Designing a helical minibinder against an alphaproteobacterial STAS domain protein

The starting design was a 90-residue minibinder that laid three helices against a STAS domain-containing protein from Alphaproteobacteria. All structures and binding effects described here were computed, not measured.

Target sequence: MAEAADSRIVALPAIVDLDALDFVRDGLIEAVELGAVRVDASQVERVSTNALFMLVSAAETAKRNSVGFEISGASAPIKAAIDRLGLAHAFSGLMKG

Starting binder: MSDEELKELIKEFLKEIVKSRGGKLEFSEDEEKEFDRGAEIILEMAKLNGYDVLRSFVKALSPSIKESNKKGQEVVDKLLKAIDEKEKEQ

Folding the sequences together gives this model.
């Protein structure tokens, strides 16, 4: 596995609620501007739908900018939320086990 | 088209995604505020990153809207047209 040495890590908190959205948004915007992004989703116990939408927006930005974007360590709760909304297709290729 | 009008289309798009998967027809006042905030954030990201990214965002998510959801399909069409208009303004 090639290591993304210049990746910026955006760590999602256990509870990704309304208050967390501003920090996640700011972290994703800044990270995508600076280079490849790794979103650490290993601690997530609950995630708002808007956080999932923001992740897709950031991933599409990274794709347009030709920088890497991956979601690492995705917990069962965030995977379940993705599946419940029918977003597995939007997140395929982004998830790293 | 105004930014407020675009935000409202984004909001309706996000709501149709959730409606398509959850079977939900109405949203509480708190849920409406959540969608409004979500649409605001997505518009902010589009203004910073480009409306072409907003188009990609819509296309990435629109498969979650069922073909039988005629309202949702209309919202997608309207949103894509609005994005095209905003792009020409740049």
């Amino acid at each position: 596995m090639a290591e993304a040495a210049d990746s910026r890590i955006v760590a999602l908190p256990a509870i990704v609620d309304l208050d967390a959205l501003d920090f996640v948004r700011d972290g994703l915007i800044e990270a995508v501007e600076l280079g490849a992004v790794r979103v650490d989703a290993s601690q997530v116990e609950r995630v708002s739908t808007n956080a999932l939408f923001m992740l897709v927006s950031a991933a599409e930005t990274a794709k347009r900018n030709s920088v890497g974007f991956e979601i690492s360590g995705a917990s069962a709760p965030i995977k379940a939320a993705i599946d419940r909304l029918g977003l597995a297709h939007a997140f395929s290729g982004l998830m790293k086990g | 088209m105004s930014d407020e009008e675009l935000k409202e289309l984004i909001k309706e798009f996000l709501k149709e995604i959730v409606k398509s998967r959850g079977g939900k027809l109405e949203f509480s006042e708190d849920e409406e505020k959540e969608f409004d905030r979500g649409a605001e954030i997505i518009l902010e990201m589009a203004k910073l990153n480009g409306y072409d990214v907003l188009r990609s965002f819509v296309k990435a998510l629109s498969p979650s809207i069922k073909e039988s959801n005629k309202k949702g399909q209309e919202v997608v069409d309207k949103l894509l047209k609005a994005i095209d208009e905003k792009e020409k303004e740049q």

Binder residues L14, I17, I42, F57 and L61 gathered around target F53. Along the binder's second helix, I41 and M45 covered a mostly nonpolar patch, while R37 and E44 formed salt bridges with target D22 and R25. Its third helix ran from target R64 to the region of target G86 and H89. Each round was built on, and compared with, the best design so far, called the template.

1. As a result of F57->T and S64->D, predicted affinity fell sharply. Binder F57 had covered target F53, V56 and S57, but the small threonine reached only the serine. D64 lost the hydrogen bond to the backbone of target G86. Both losses probably mattered, and the template stayed.

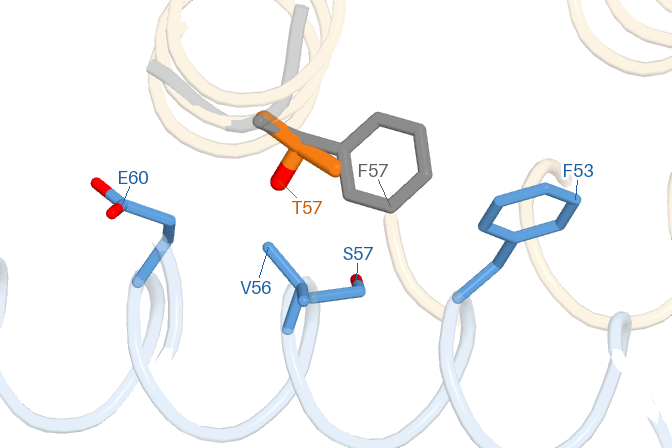
F57->T beside target F53, V56, S57 and E60, with the old side chain gray, the new one orange and target residues blue. Each close-up shows one of several predicted models, with close polar atoms joined by dashes; the text goes by what most predictions agree on, which may be fewer bonds.

2. The predicted binding call for L14->V, R37->F and L61->Y was a large loss. No reliable pose emerged, so there were no new contacts to inspect. The substitutions altered two leucines touching target F53 and removed the charge paired with target D22, any of which could have hurt.

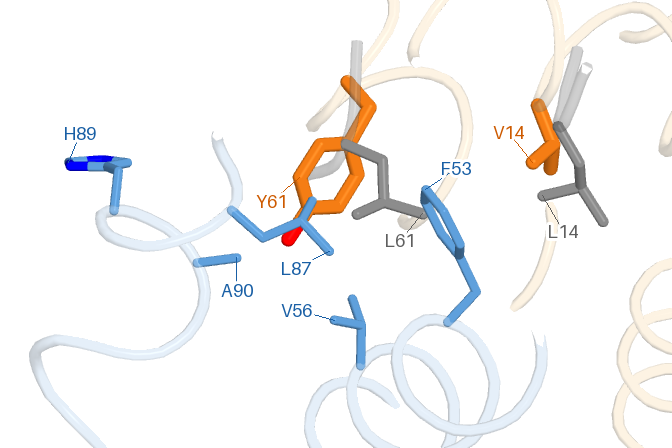
L61->Y and L14->V with target F53, V56 and L87.

3. Next came F35->Y and R37->K, and predicted affinity improved. Binder F35 had made no consistent contact, whereas tyrosine rested against target N50. Lysine did what arginine had done, touching target L18 and pairing with D22 near the like-charged R25. The added contact was a plausible explanation, though neither substitution was tested alone. Both entered the template.

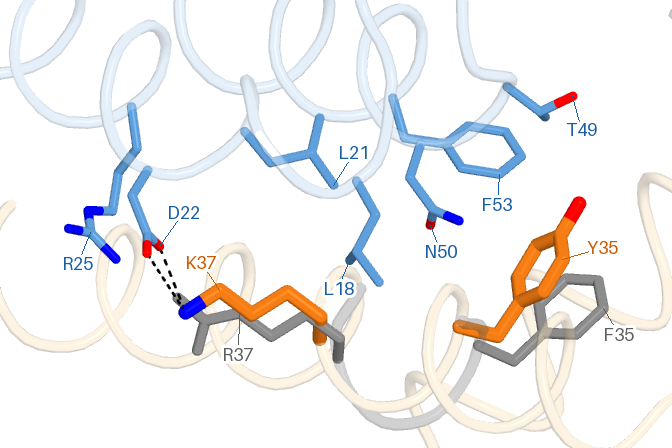
R37->K and F35->Y with target L18, D22, R25 and N50.

4. With E34->M, D52->L and F57->E, modelled engagement was severely impaired. M34 touched more of the target but gave up a backbone hydrogen bond with target N50, and L52 could not keep the salt bridge to target R64. E57 hydrogen-bonded to target S57 while abandoning F53 and V56. As in round 1, a polar side chain seemed a poor replacement for the ring.

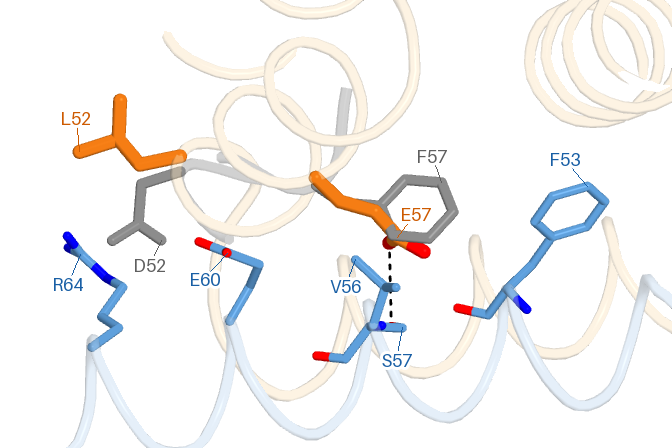
F57->E and D52->L with target F53, V56, S57 and R64.

5. Given V18->I, R21->W and D52->R, predicted binding dropped. I18 made fuller contact with target T49 and F53, and W21 touched target L85 and G86 just as arginine had. R52, however, replaced the salt bridge to target R64 with two neighbouring positive charges, the likeliest liability. Binder N49 also lost its hydrogen bonds to target T61 and R64.

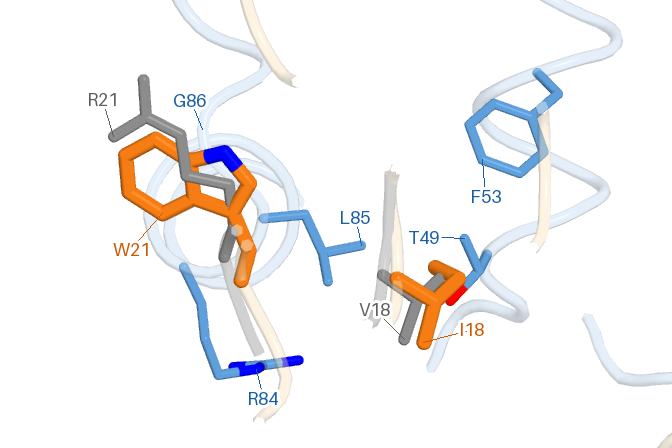
R21->W and V18->I with target T49, F53, L85 and G86.

6. Once K37->N, E44->T and N49->H were introduced, the modelled interaction weakened. The shorter, neutral N37 and T44 gave up the salt bridges to target D22 and R25. H49 hydrogen-bonded to target E33 and T61, but that apparently did not make up for two lost charge pairs.

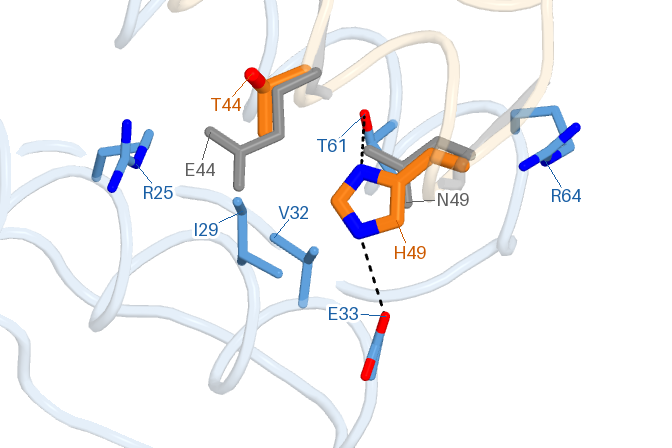
N49->H and E44->T with target R25, I29, E33 and T61.

7. G38->S and S64->H resulted in a large loss of predicted affinity. Where glycine had only grazed target N50, serine hydrogen-bonded to it. H64 kept the bond to target G86 and added contact with L87. Binder E34 and N49 lost their bonds to target N50 and T61, but other bonds formed, so the contacts did not explain the size of the drop.

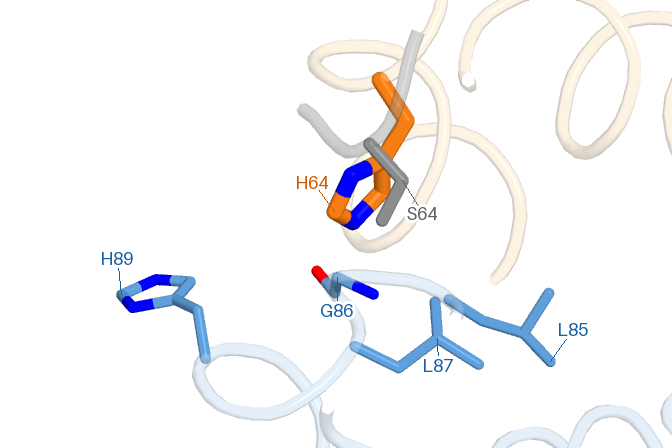
S64->H with target L85, G86, L87 and H89.

8. For E34->R and L61->F, the computed call was a heavy loss. No dependable pose was found. The template had used E34 against target L18 and N50, and L61 against target F53 and V56. This was the second pose lost with a ring at binder position 61, although the charge reversal could equally have been responsible.

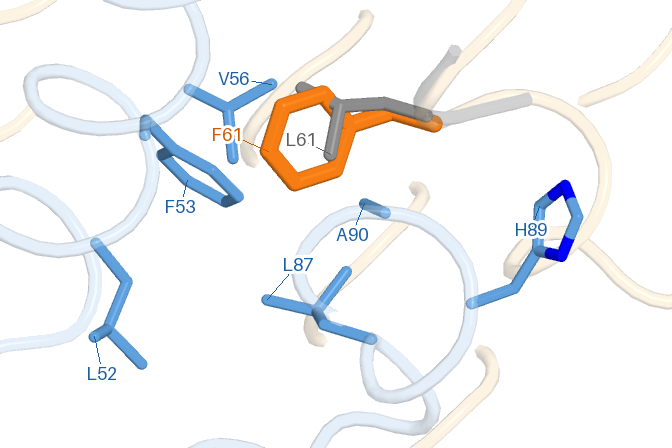
L61->F with target F53, V56, L87 and H89.

9. This round tried L14->R, M45->F and L61->S, and predicted affinity worsened greatly. The binder settled into a different pose. R14 left target F53 for T49 and N50, S61 scarcely reached the target, and F45 lay on target F53, V56, S57 and E60, shifted from methionine's site. Replacing two leucines around target F53 with polar residues may have unseated the binder.

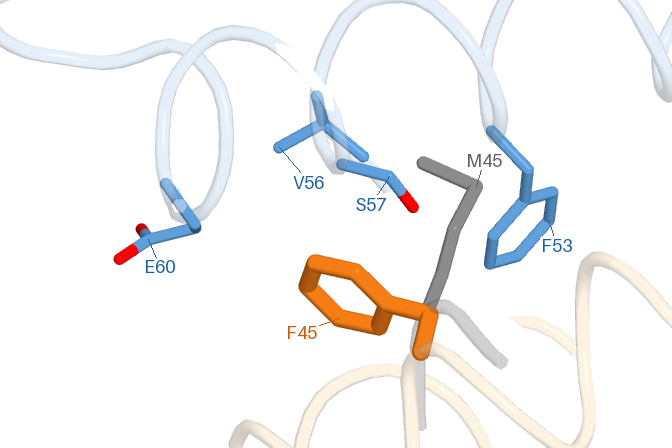
M45->F with target F53, V56, S57 and E60, the old binder laid onto the new pose.

10. When the binder took on M45->F, A60->L and S64->L, its predicted engagement was enhanced. This time F45 stayed at methionine's site, keeping target I29 and A58 and exchanging S57 for L28 and T61. L60 lay against target E60, H89 and A90, which alanine had only brushed, and made a backbone hydrogen bond with H89. L64 traded serine's hydrogen bond for packing against target G86 and H89. Broader nonpolar coverage probably helped, and all three were carried forward without being separated.

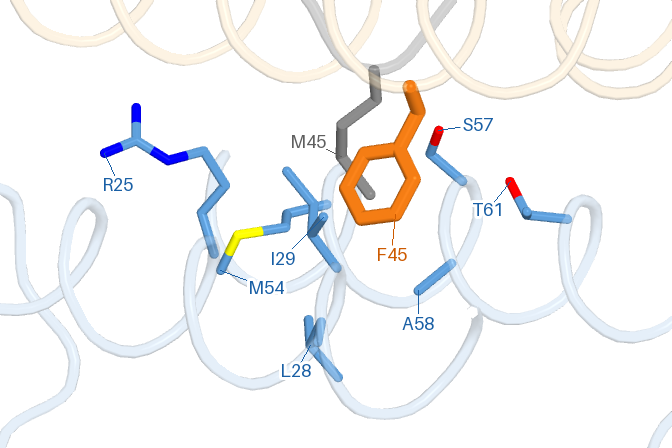
M45->F with target L28, I29, A58 and T61.

11. Computed binding dropped with L14->N, G23->V and G38->V. Both valines added contacts, V23 with target R84 and L85, and V38 with target L21, N50 and M54. N14 still touched target F53, but a polar amide was probably a poorer partner for that ring than leucine.

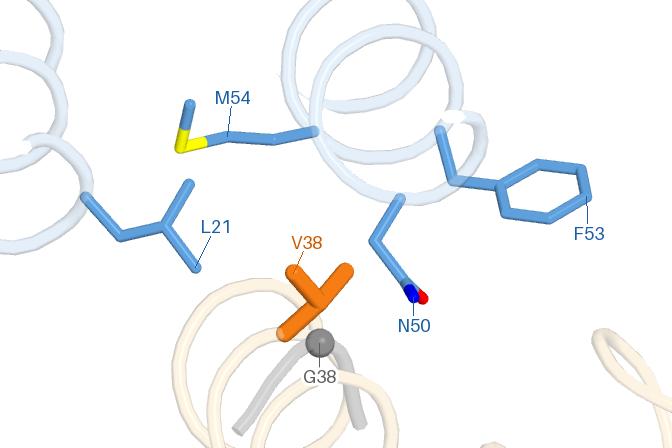
G38->V with target L21, N50, F53 and M54.

12. After E34->N, Y35->S and I41->Y, the predicted interaction weakened greatly. The smaller N34 and S35 both lost most of their contact with target N50. Y41 hydrogen-bonded to target D22 and still touched M54, but gave up isoleucine's packing against target L21 and R25. One new polar bond seemingly could not repay those losses.

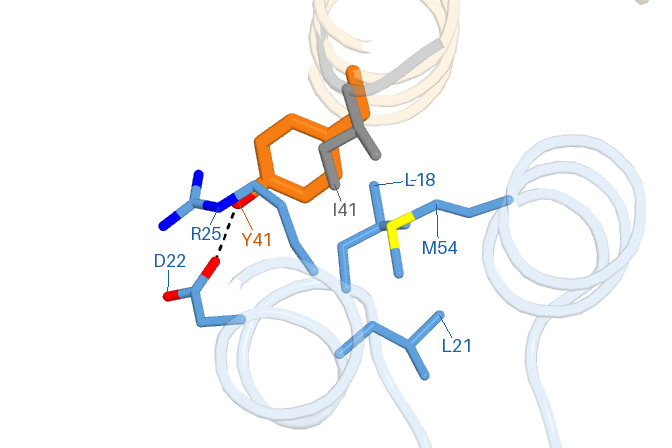
I41->Y with target L21, D22, R25 and M54.

13. With G23->V and G38->V alone, predicted affinity was essentially neither gained nor lost, and the template stayed. V23 again reached target R84 and L85, and V38 touched target N50 and M54, perhaps offset by binder E34 and I41 losing contacts with target N50 and L21. Since round 11 differed only by L14->N, the comparison pointed to that substitution as the cause of its drop.

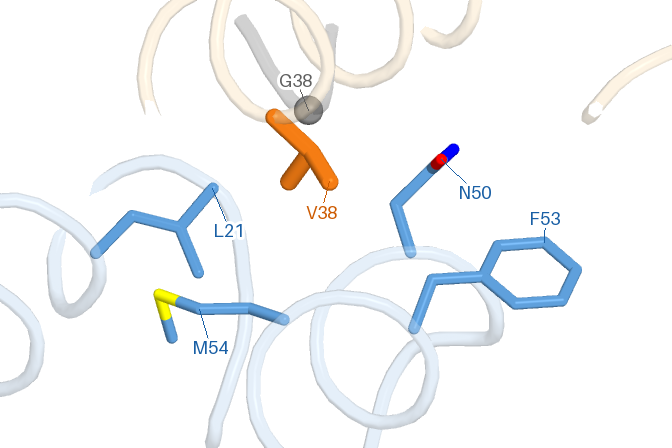
G38->V in the two-valine variant, with target L21, N50, F53 and M54.

14. The predicted call for Y35->F, G38->L and L60->K was a loss. F35 still touched target N50, and L38 reached target N50, F53 and M54. K60 gained a salt bridge with target E60, but sat near the positive target K63 and no longer packed against H89. Binder E34 also lost its bond to target N50, so no single cause stood out.

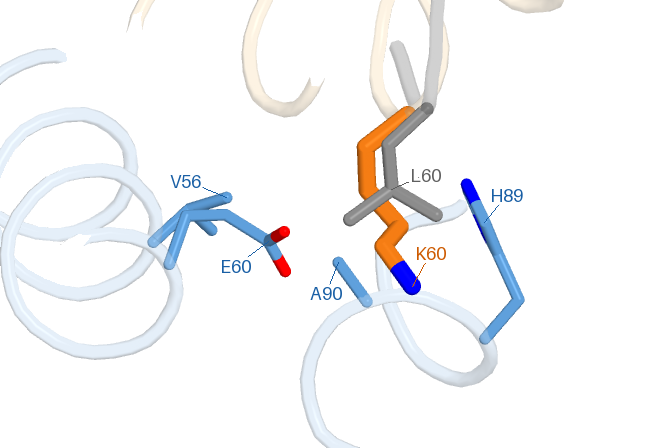
L60->K with target V56, E60, H89 and A90.

15. Then came S2->T and P63->K, and predicted affinity was roughly maintained. Binder position 2 stayed clear of the target, and K63 only skimmed target H89, where proline had made no lasting contact. Both apparently lay too far out to matter much, and neither was kept.

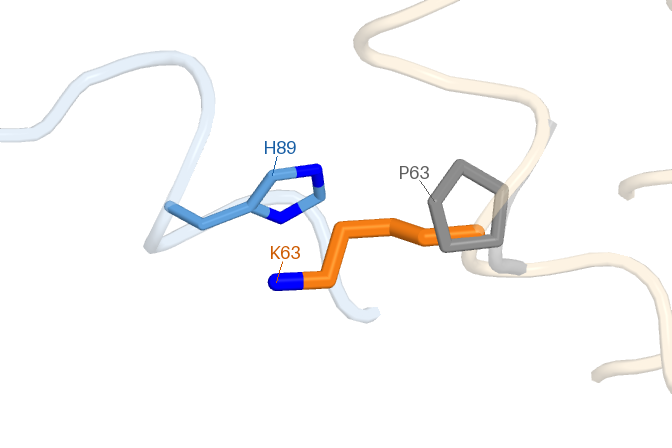
P63->K beside target H89.

16. With L14->R and Y35->H, computed engagement was badly impaired. R14 still touched target F53 and added a hydrogen bond to N50, while H35 lost tyrosine's contact with that asparagine. Binder F45 also slipped off target L28 and T61. The result fitted rounds 9 and 11, suggesting again that position 14 preferred a nonpolar side chain.

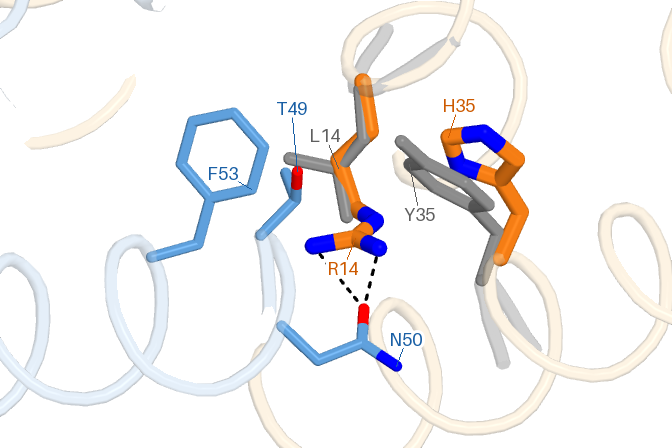
L14->R and Y35->H with target T49, N50 and F53.

17. Given I17->S, F45->Y and L61->F, predicted binding dropped steeply. S17 all but lost isoleucine's contact with target F53, and Y45 exchanged target L28 for S57. F61 added target L87 and A90 to leucine's contacts, but binder L64 came off target H89. Thinner cover on target F53 and crowding by the new ring were both possible causes.

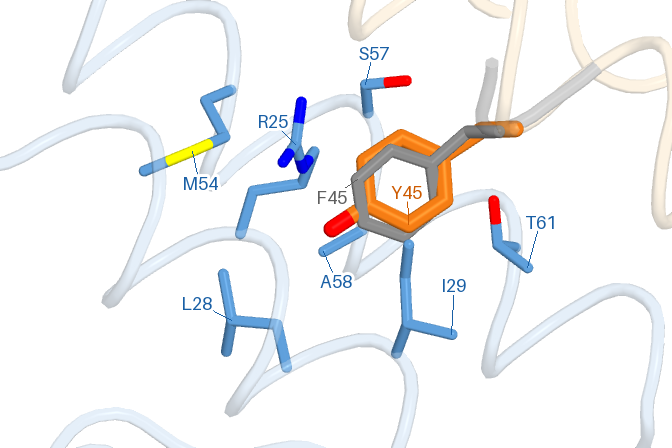
F45->Y with target L28, I29, S57, A58 and T61.

The best design overall came from round 10 and carried F35->Y, R37->K, M45->F, A60->L and S64->L. Its predicted binding was far better than the starting design's, and its interface was modelled with confidence.

Final binder: MSDEELKELIKEFLKEIVKSRGGKLEFSEDEEKEYDKGAEIILEFAKLNGYDVLRSFVKLLSPLIKESNKKGQEVVDKLLKAIDEKEKEQ

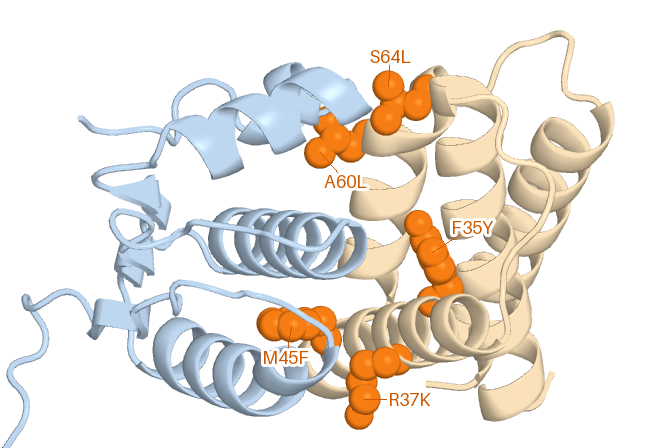
The whole final complex, with the target pale blue, the binder pale orange and side chains that differ from the start as orange spheres.

The predictions favored a nonpolar collar around target F53, made of binder L14, I17, V18, F57 and L61. Every round that replaced L14, I17, F57 or L61 fared worse, though only L14->N was isolated. They also favored phenylalanine at binder position 45 against target L28, I29, A58 and T61, isoleucine at 41 against target L21 and M54, and leucines at 60 and 64 around target H89.

The preferred polar contacts paired a positive binder residue at 37 with target D22, and acidic residues at 44 and 52 with target R25 and R64. Binder E34 and Y35 sat against target N50. On these predictions, the things to avoid were polar or smaller residues around target F53, rings at binder position 61, broken salt bridges, and trading nonpolar packing for an extra hydrogen bond.